The target is uridine kinase from Marinomonas.

Target sequence: MASIVVFPISLSAQEEVELGTKPEPVYAKSAELFGLLINDLSQEEFERHLKNMGMSPYPSYQADTANYSLGEKGILGIRQISVQYNNYNFVKRIELHGVVENVRKRSSLGNLLSKKYGPPMAGFVREGFGRAQWRFEDGTLVELHNTTYDVTVSYRDLIPKRKSVSGEINVQALKDSL

Starting binder sequence: MSSSERLARNLRAIFPEASDEIIQRFVDVLEEEARAEDGSEEAAEDFVRRRKLTLAILRLLASLIDDALGPN

Co-folded model of the target and the binder:
């Protein structure tokens, strides 16, 4: 994936005209958490990964959901993780949840996610409030939702696990509808 | 050596593949967390140590900063 450097040929097609060329930021192109891409992440792999990091689930009343604690304080206000799996035992959604007491902490998550993923494709966070989404070509997304006291960061795999054609042919959007 | 520099050194030991820019962002977040909780900037390293932050918490933060710091 070093193709980002090959756009020298597209210099003649440069749309943003400035004197001198700045390096473009390199943004993550897929939802990622704990060093794992969310796309097509199996339950077995994710649970093994969390266990290797010293995390154990605590009981959930919902059948397809596992909960994990990050302790009383957590980090950046985030104190717990909920994971939901689809009917094929792949990760469907990971939700980081917390309580954030001030505007600066609420804004920090939005700033970090924007540095990693680029400007949100939908929404924005203003003064620590709001909802922002990052969507990726592999059918994953990241969403930040800040309210006055609560923060949620969601990582979702929107396209169910299917045998896909290699070469990144997004085997038709038709399969998303299933 | 300042407390920030000691924290950066310790973080480099945990995440040896991280760039200096990534380590500095890590330091900035941890020092802000320490200040918000204790009102003191001085001891982000001590703040982290006193809270007994687990590897999981540090790896969550790394993931929010950059996927290059994954669980390798």
């Amino acid at each position: 994936m070093a193709s980002i450097v090959v756009f020298p040929i597209s210099l003649s097609a440069q749309e943003e005209v400035e004197l001198g060329t700045k390096p473009e930021p390199v943004y993550a192109k897929s939802a990622e958490l704990f060093g794992l891409l969310i796309n097509d992440l199996s339950q077995e792999e994710f649970e093994r990964h969390l266990k290797n990091m010293g995390m154990s689930p605590y009981p959930s009343y919902q059948a397809d959901t596992a909960n994990y604690s990050l302790g009383e304080k957590g980090i950046l206000g985030i104190r717990q993780i909920s994971v939901q799996y689809n009917n094929y035992n792949f990760v469907k959604r990971i939700e980081l949840h917390g309580v954030v007491e001030n505007v600066r902490k609420r804004s920090s998550l939005g700033n970090l996610l924007s540095k990693k993923y680029g400007p949100p494709m939908a929404g924005f966070v203003r003064e620590g409030f709001g909802r922002a989404q990052w969507r990726f070509e592999d059918g994953t997304l990241v969403e930040l939702h800040n309210t006055t006291y609560d923060v949620t960061v969601s990582y979702r795999d929107l396209i169910p696990k299917r045998k896909s054609v290699s070469g990144e042919i997004n085997v038709q959007a038709l399969k998303d509808s299933l | 050596m300042s407390s920030s520099e000691r924290l950066a050194r310790n973080l480099r030991a945990i995440f040896p593949e991280a760039s200096d820019e990534i380590i500095q962002r890590f330091v900035d977040v941890l020092e802000e967390e320490a200040r918000a909780e204790d009102g003191s900037e001085e001891a982000a390293e001590d703040f982290v140590r006193r809270r007994k932050l687990t590897l999981a918490i540090l790896r969550l933060l790394a993931s929010l900063i950059d996927d290059a710091l994954g669980p390798n």

All structures and effects described here are computational predictions, and real binding may differ.

## Mutant 1

Q: Does glutamate in place of the binder's Arg51 favour binding or disfavour it?

A: It strongly disfavours it, by prediction. Arg51, in helix 3, rests against the target's Lys73 and hydrogen-bonds to the Gly74 backbone. With glutamate, no reliable complex emerges, perhaps because this shorter, acidic side chain cannot donate that bond.

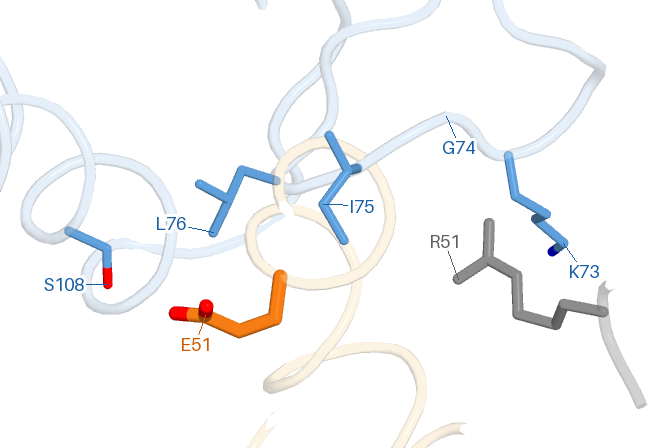
Glutamate in place of binder Arg51, overlaid on the earlier pose near target Lys73 and Gly74, with the old side chain gray, the new one orange and target residues blue. In every panel, a dashed line is a polar contact in that particular model; the text follows the consensus of the predictions, so the two can differ.

## Mutant 2

Q: Assume the binder has tryptophan in place of Arg51, valine in place of Ile57 and glycine in place of Ser63. Is binding predicted to drop?

A: Yes, steeply. In helix 4, Ile57 contacts the target's Leu70, Gly74 and Ile75, while Ser63 hydrogen-bonds to its Glu32, Phe34 and Lys116. The mutant cannot be placed confidently, and with three interface residues changed, none can be singled out.

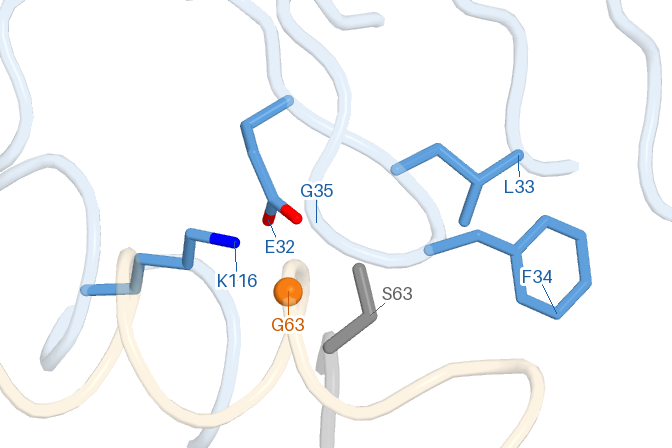
Glycine in place of binder Ser63, overlaid near target Glu32, Phe34 and Lys116.

## Mutant 3

Q: If the best design so far acquires glutamine in place of Ile57, which direction would binding move?

A: Sharply upward, most likely. Glutamine keeps isoleucine's contact with the target's Ile75 and adds a hydrogen bond to the Leu70 backbone, which a hydrocarbon side chain cannot make. Binder Leu53, Leu60 and Leu61 gain packing on target Ile75, Ile78 and Leu76 respectively, though binder Val29 leaves Leu76. The new bond may seat helix 4 better. This edit is carried forward.

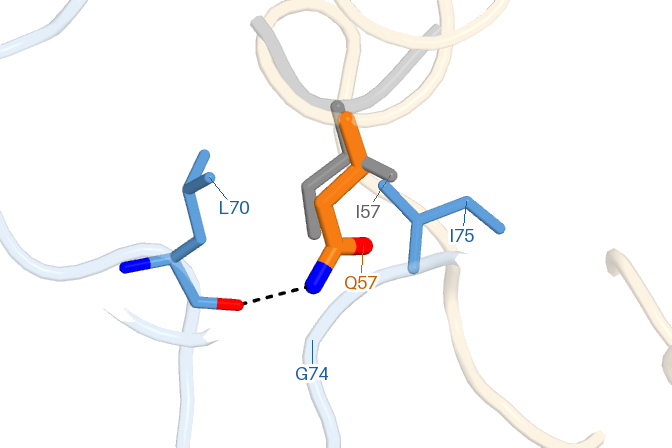
Glutamine in place of binder Ile57, with target Leu70, Gly74 and Ile75.

## Mutant 4

Q: Is the mutant with arginine in place of Leu53 and glycine in place of Ser63 predicted to be the better binder?

A: No, it is predicted much worse. The binder's Leu53, in a loop, lies against the target's Ile75; the mutant's position is uncertain. Charge beside that nonpolar residue could hurt, as could losing serine's hydroxyl.

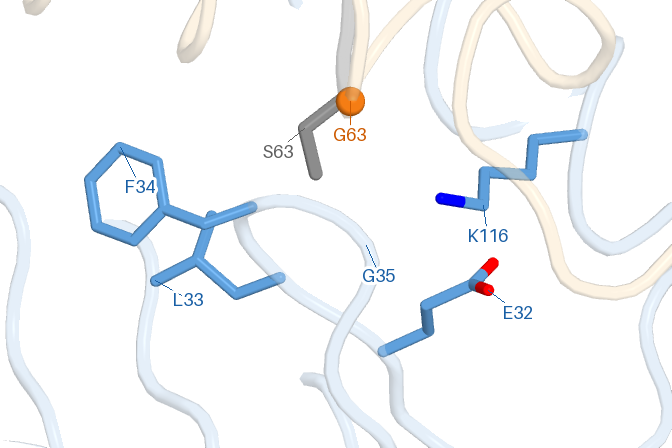
Glycine in place of binder Ser63, with target Glu32, Phe34 and Lys116.

## Mutant 5

Q: Is binding impaired by proline in place of Glu33, serine in place of Gln57 and lysine in place of Leu60?

A: Yes, severely, according to the prediction. The binder's Glu33, in helix 2, bonds to the target's Leu76 backbone and pairs with Lys105. Binder Leu60 sits among target Phe34, Ile75, Ile78 and Leu96. No dependable pose remains. Proline may disrupt the helix, serine may fall short of glutamine's bond, and lysine may bury a charge.

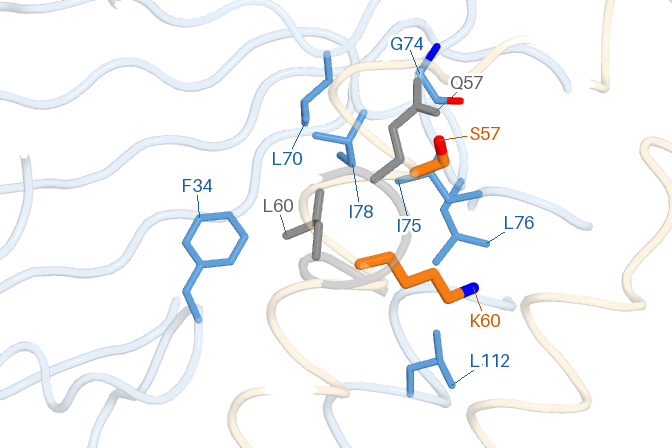
Lysine in place of binder Leu60 and serine in place of Gln57, overlaid near target Phe34, Leu70, Ile75 and Ile78.

## Mutant 6

Q: Does leucine in place of Ala68 favour binding or disfavour it?

A: It is predicted to disfavour it heavily. This binder loop residue has no consistent target contact, yet leucine leaves the complex unresolved. Contacts do not explain this, though the loop may lack room for bulk.

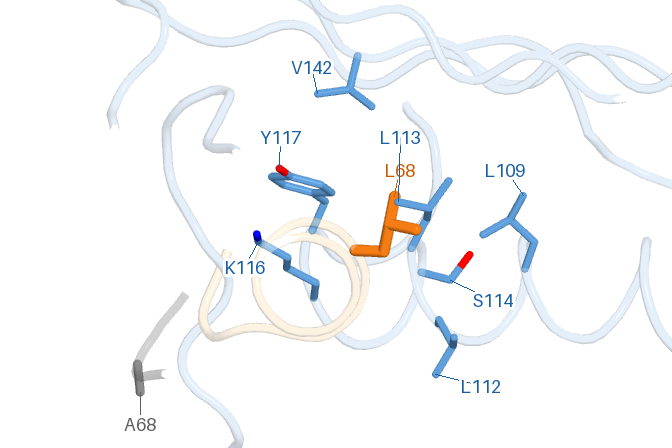
Leucine in place of binder Ala68, overlaid near target Leu112, Leu113 and Lys116.

## Mutant 7

Q: Assume asparagine is introduced in place of Leu30. Is binding predicted to drop?

A: Yes, a long way. Leu30, in binder helix 2, only grazes the target's Ile75, but the mutant has no trustworthy placement. So faint a contact explains little; leucine may instead support the binder's own fold.

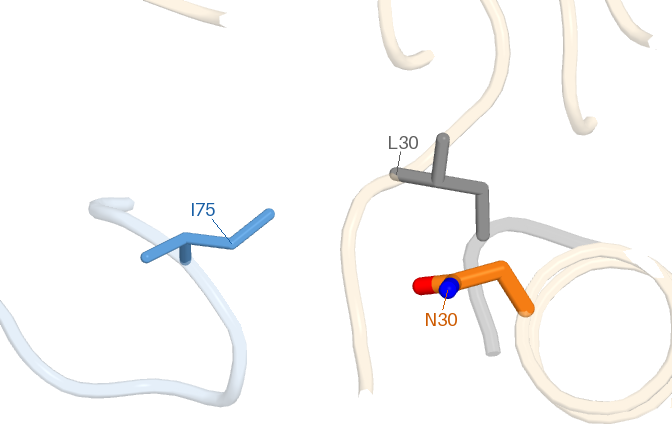
Asparagine in place of binder Leu30, overlaid near target Ile75.

## Mutant 8

Q: If the best design so far acquires methionine in place of Leu53 and alanine in place of Ser63, which direction would binding move?

A: Far downward, most likely. The model cannot settle on a complex. Methionine is still nonpolar but may fit the target's Ile75 differently, while alanine lacks serine's hydrogen-bonding hydroxyl. Either could contribute.

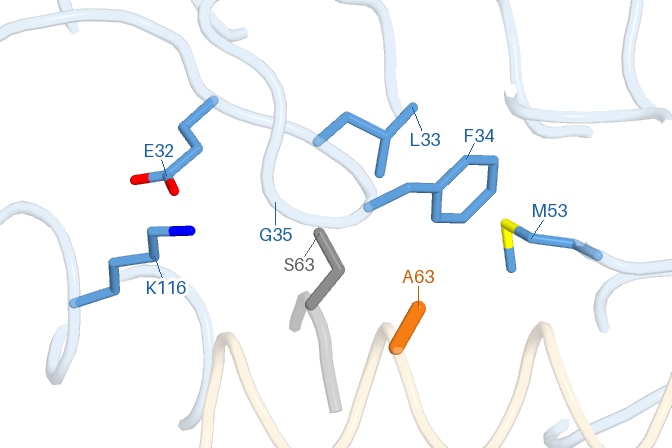
Alanine in place of binder Ser63, with target Glu32, Phe34 and Lys116.

## Mutant 9

Q: Is the mutant with asparagine in place of Ser4 and tyrosine in place of Arg59 predicted to be the better binder?

A: Yes, predicted better. Binder position 4, in helix 1, has no lasting target contact either way. In helix 4, tyrosine meets the target's Met53 as arginine did, and aromatic rings often suit methionine. Binder Ser63, Leu64 and Pro71 gain packing on target Phe34, Leu112 and Met53 respectively. Tyrosine is the likelier cause, though it is not isolated. Both edits are carried forward.

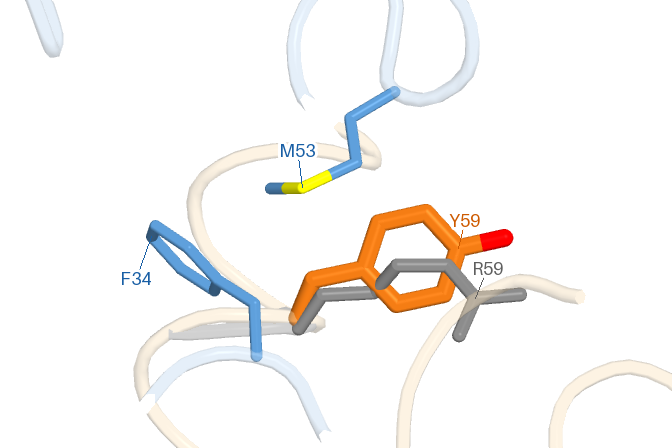
Tyrosine in place of binder Arg59, with target Phe34 and Met53.

## Mutant 10

Q: Is binding impaired by leucine in place of Tyr59?

A: Yes, it is predicted to be impaired. Leucine still touches the target's Met53, but binder Pro71 trades Met53 for Gly35, and binder Ser63 stops packing on Phe34. The ring seems to offer more than nonpolar character alone.

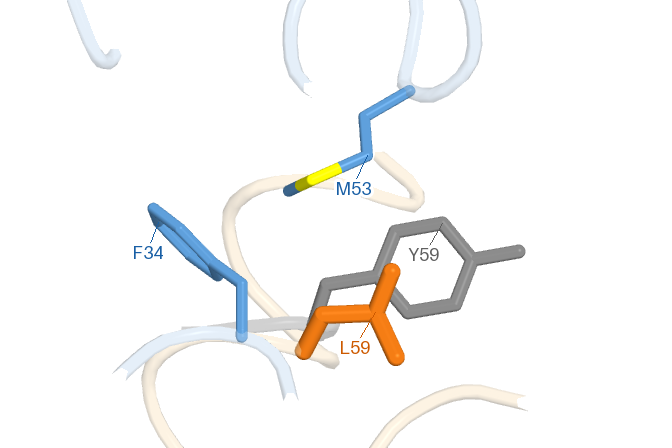
Leucine in place of binder Tyr59, with target Phe34 and Met53.

## Mutant 11

Q: Do glutamine in place of Arg25, tryptophan in place of Val29 and tyrosine in place of Arg51 favour binding or disfavour it?

A: They greatly disfavour it, by prediction. In binder helix 2, Arg25 lies against the target's similarly charged Lys115, and Val29 against Leu112. No convincing arrangement is found for the mutant. Tryptophan may crowd Leu112, or tyrosine may miss arginine's bond to target Gly74.

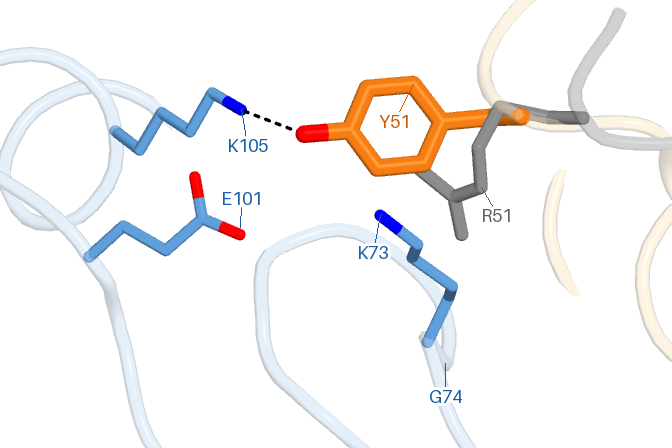
Tyrosine in place of binder Arg51, with target Lys73 and Gly74.

## Mutant 12

Q: Assume alanine is introduced in place of Ser63. Is binding predicted to drop?

A: Yes, it is predicted to drop. Alanine keeps the packing on the target's Phe34 and the backbone bond to Lys116, but loses the hydrogen bonds to Glu32 and the Phe34 backbone, and the contact with Leu33. Binder Val29 and Leu64 also leave target Leu112, while binder Glu33 gains packing on Lys105. This single edit suggests that the hydroxyl matters.

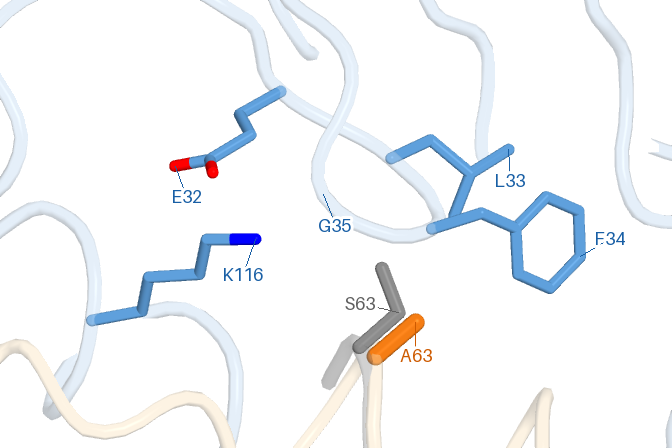
Alanine in place of binder Ser63, with target Glu32, Leu33, Phe34 and Lys116.

## Mutant 13

Q: If the best design so far acquires threonine in place of Ile22, which direction would binding move?

A: Probably nowhere. Neither side chain at this position in binder helix 2 holds a contact with the target. The edit is not kept.

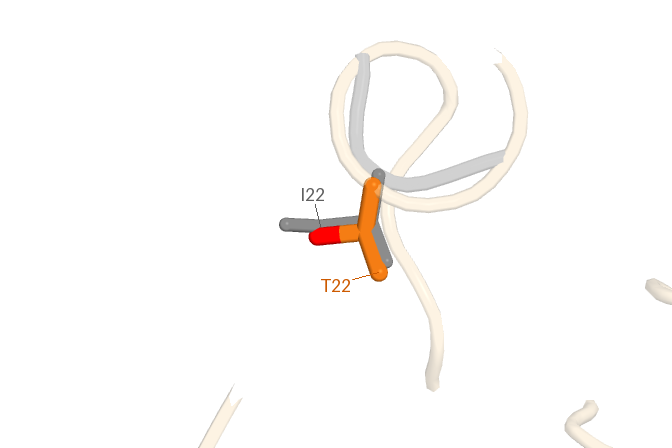
Threonine in place of binder Ile22, with no target residue near enough to draw.

## Mutant 14

Q: Is the mutant with alanine in place of Glu37 and lysine in place of Ser63 predicted to be the better binder?

A: No, it is predicted far worse. Glu37, in binder helix 2, merely brushes the target's Lys73 and Lys105. The mutant's docking is unclear. Lysine may be too long for serine's site, and removing an acid near two lysines could add to the cost.

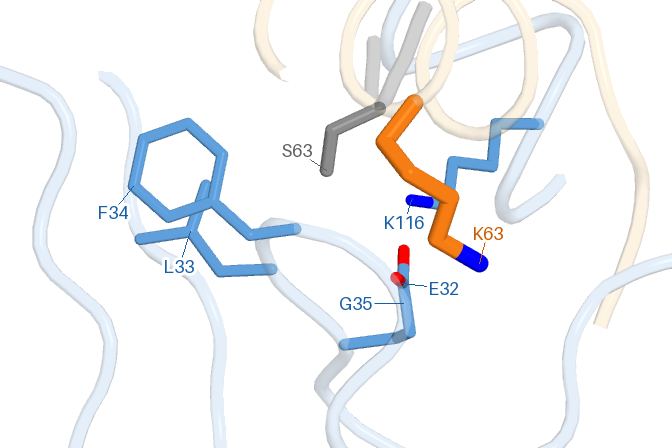
Lysine in place of binder Ser63, overlaid near target Glu32, Phe34 and Lys116.

## Mutant 15

Q: Is binding impaired by threonine in place of Ile22, glutamine in place of Arg25 and glycine in place of Ala68?

A: Not at all; it is predicted to be enhanced. The binder's Gln25 keeps the contact with the target's Lys115 without the like charge. Binder Gly68 adds a backbone hydrogen bond to target Glu32, perhaps through greater flexibility, although binder Val29 and Leu64 leave Leu112. Thr22 makes no steady contact and is neutral alone, so the other two probably share the gain in unknown proportion. All three are carried forward.

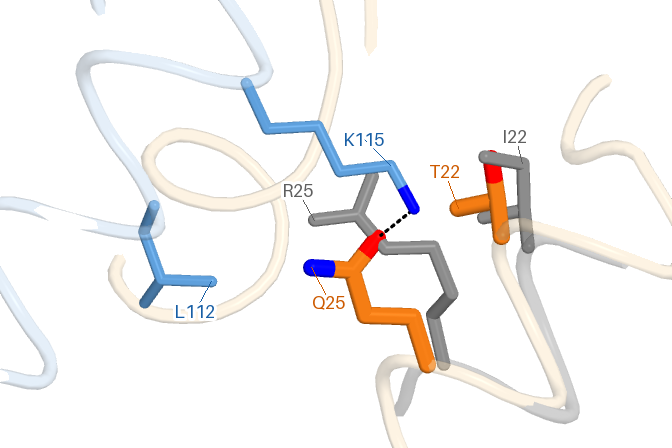
Glutamine in place of binder Arg25 and threonine in place of Ile22, with target Leu112 and Lys115.

## Mutant 16

Q: Do serine in place of Ala43 and proline in place of Leu55 favour binding or disfavour it?

A: Neither, the prediction suggests. Binder loop position 43 stays clear of the target. Position 55 goes from no regular contact to skimming the target's Met53, and proline may be tolerated because it comes early in helix 4. Neither edit is kept.

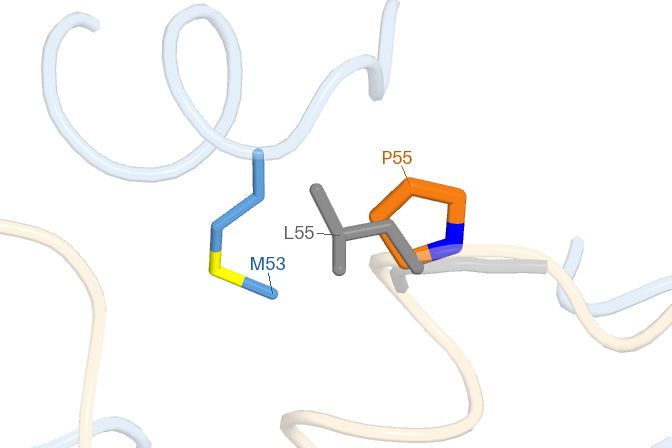
Proline in place of binder Leu55, with target Met53.

## Mutant 17

Q: Assume the binder has methionine in place of Arg51 and valine in place of Leu69. Is binding predicted to drop?

A: Yes, substantially. Methionine still lies against the target's Lys73 but cannot hydrogen-bond to Gly74. Valine, in a binder loop, loses leucine's backbone bond to target Gly35 and makes only glancing contacts. Binder Glu33 also loses its bond to target Leu76, which Tyr59's new packing on target Phe34 apparently cannot offset. The two edits cannot be separated.

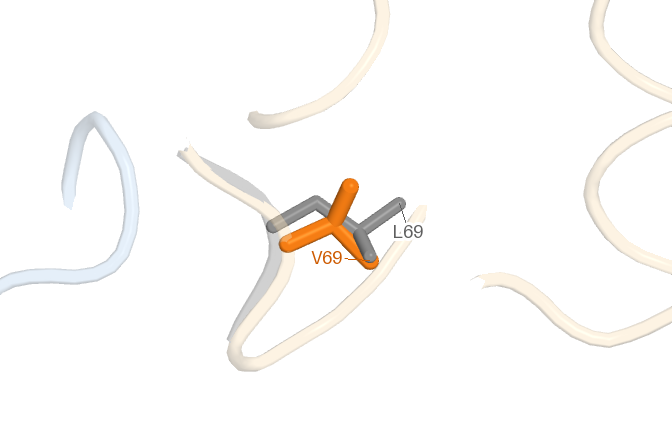
Valine in place of binder Leu69, with no target residue near enough to draw.

## Mutant 18

Q: If the best design so far acquires lysine in place of Arg12, glutamine in place of Ile14 and glutamine in place of Asn72, which direction would binding move?

A: It probably stays flat. These binder positions, two in helix 1 and one at the chain's end, have no stable target contacts before or after. Binder Tyr59 gains packing on target Phe34 without evident benefit. The edits are not kept.

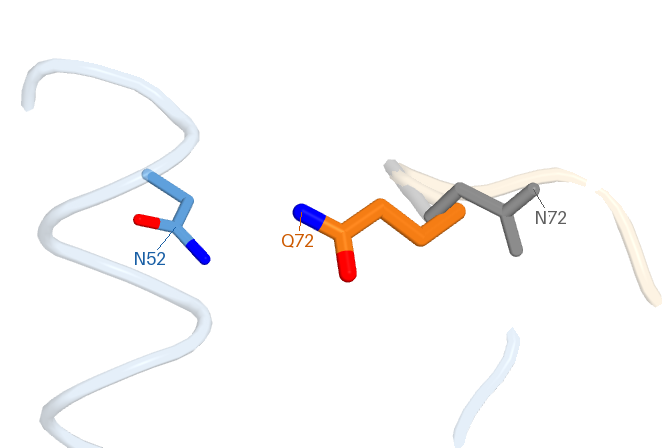
Glutamine in place of binder Asn72, with target Asn52.

## What the predictions favour

The best design overall is mutant 15, carrying Asn4, Thr22, Gln25, Gln57, Tyr59 and Gly68. It has a confidently modelled interface and is predicted to bind far better than the start.

Final binder sequence: MSSNERLARNLRAIFPEASDETIQQFVDVLEEEARAEDGSEEAAEDFVRRRKLTLAQLYLLASLIDDGLGPN

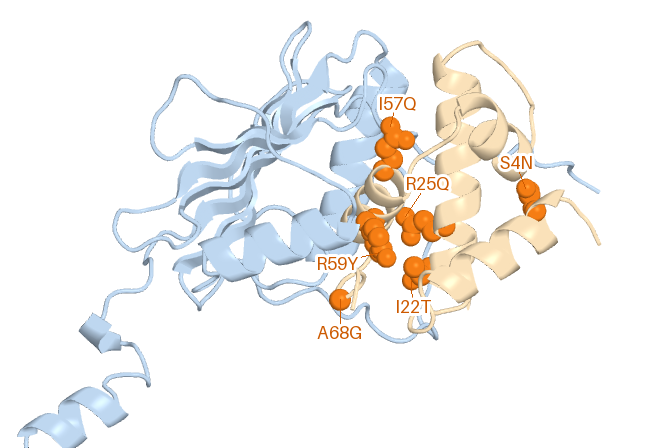
The final complex, with the target pale blue, the binder pale orange and side chains that differ from the start as orange spheres.

The predictions favour a binder that hydrogen-bonds to the backbone of the target's loops while covering their nonpolar side chains. The binder's Gln57 bonds to target Leu70 and Gly74, Arg51 to Gly74, Glu33 to Leu76, and the small, polar Ser63 to Phe34. Binder leucines 53, 60 and 61 between them cover target Phe34, Ile75, Leu76 and Ile78, and an aromatic ring at binder position 59 suits target Met53.

At the edges, the predictions favour an acid at binder position 33 near target Lys105 and, more tentatively, a neutral residue at 25 beside target Lys115. The binder's Gly68 and Leu69 supply backbone bonds to target Glu32 and Gly35.

The edits to avoid are replacing the binder's Arg51 or Ser63, putting leucine at 59 or 68, and putting asparagine at 30. Positive charges at 53 and 60 are also suspect, though seen only alongside other edits. Binder positions 12, 14, 22, 43, 55 and 72 tolerate the edits tried, with little predicted effect.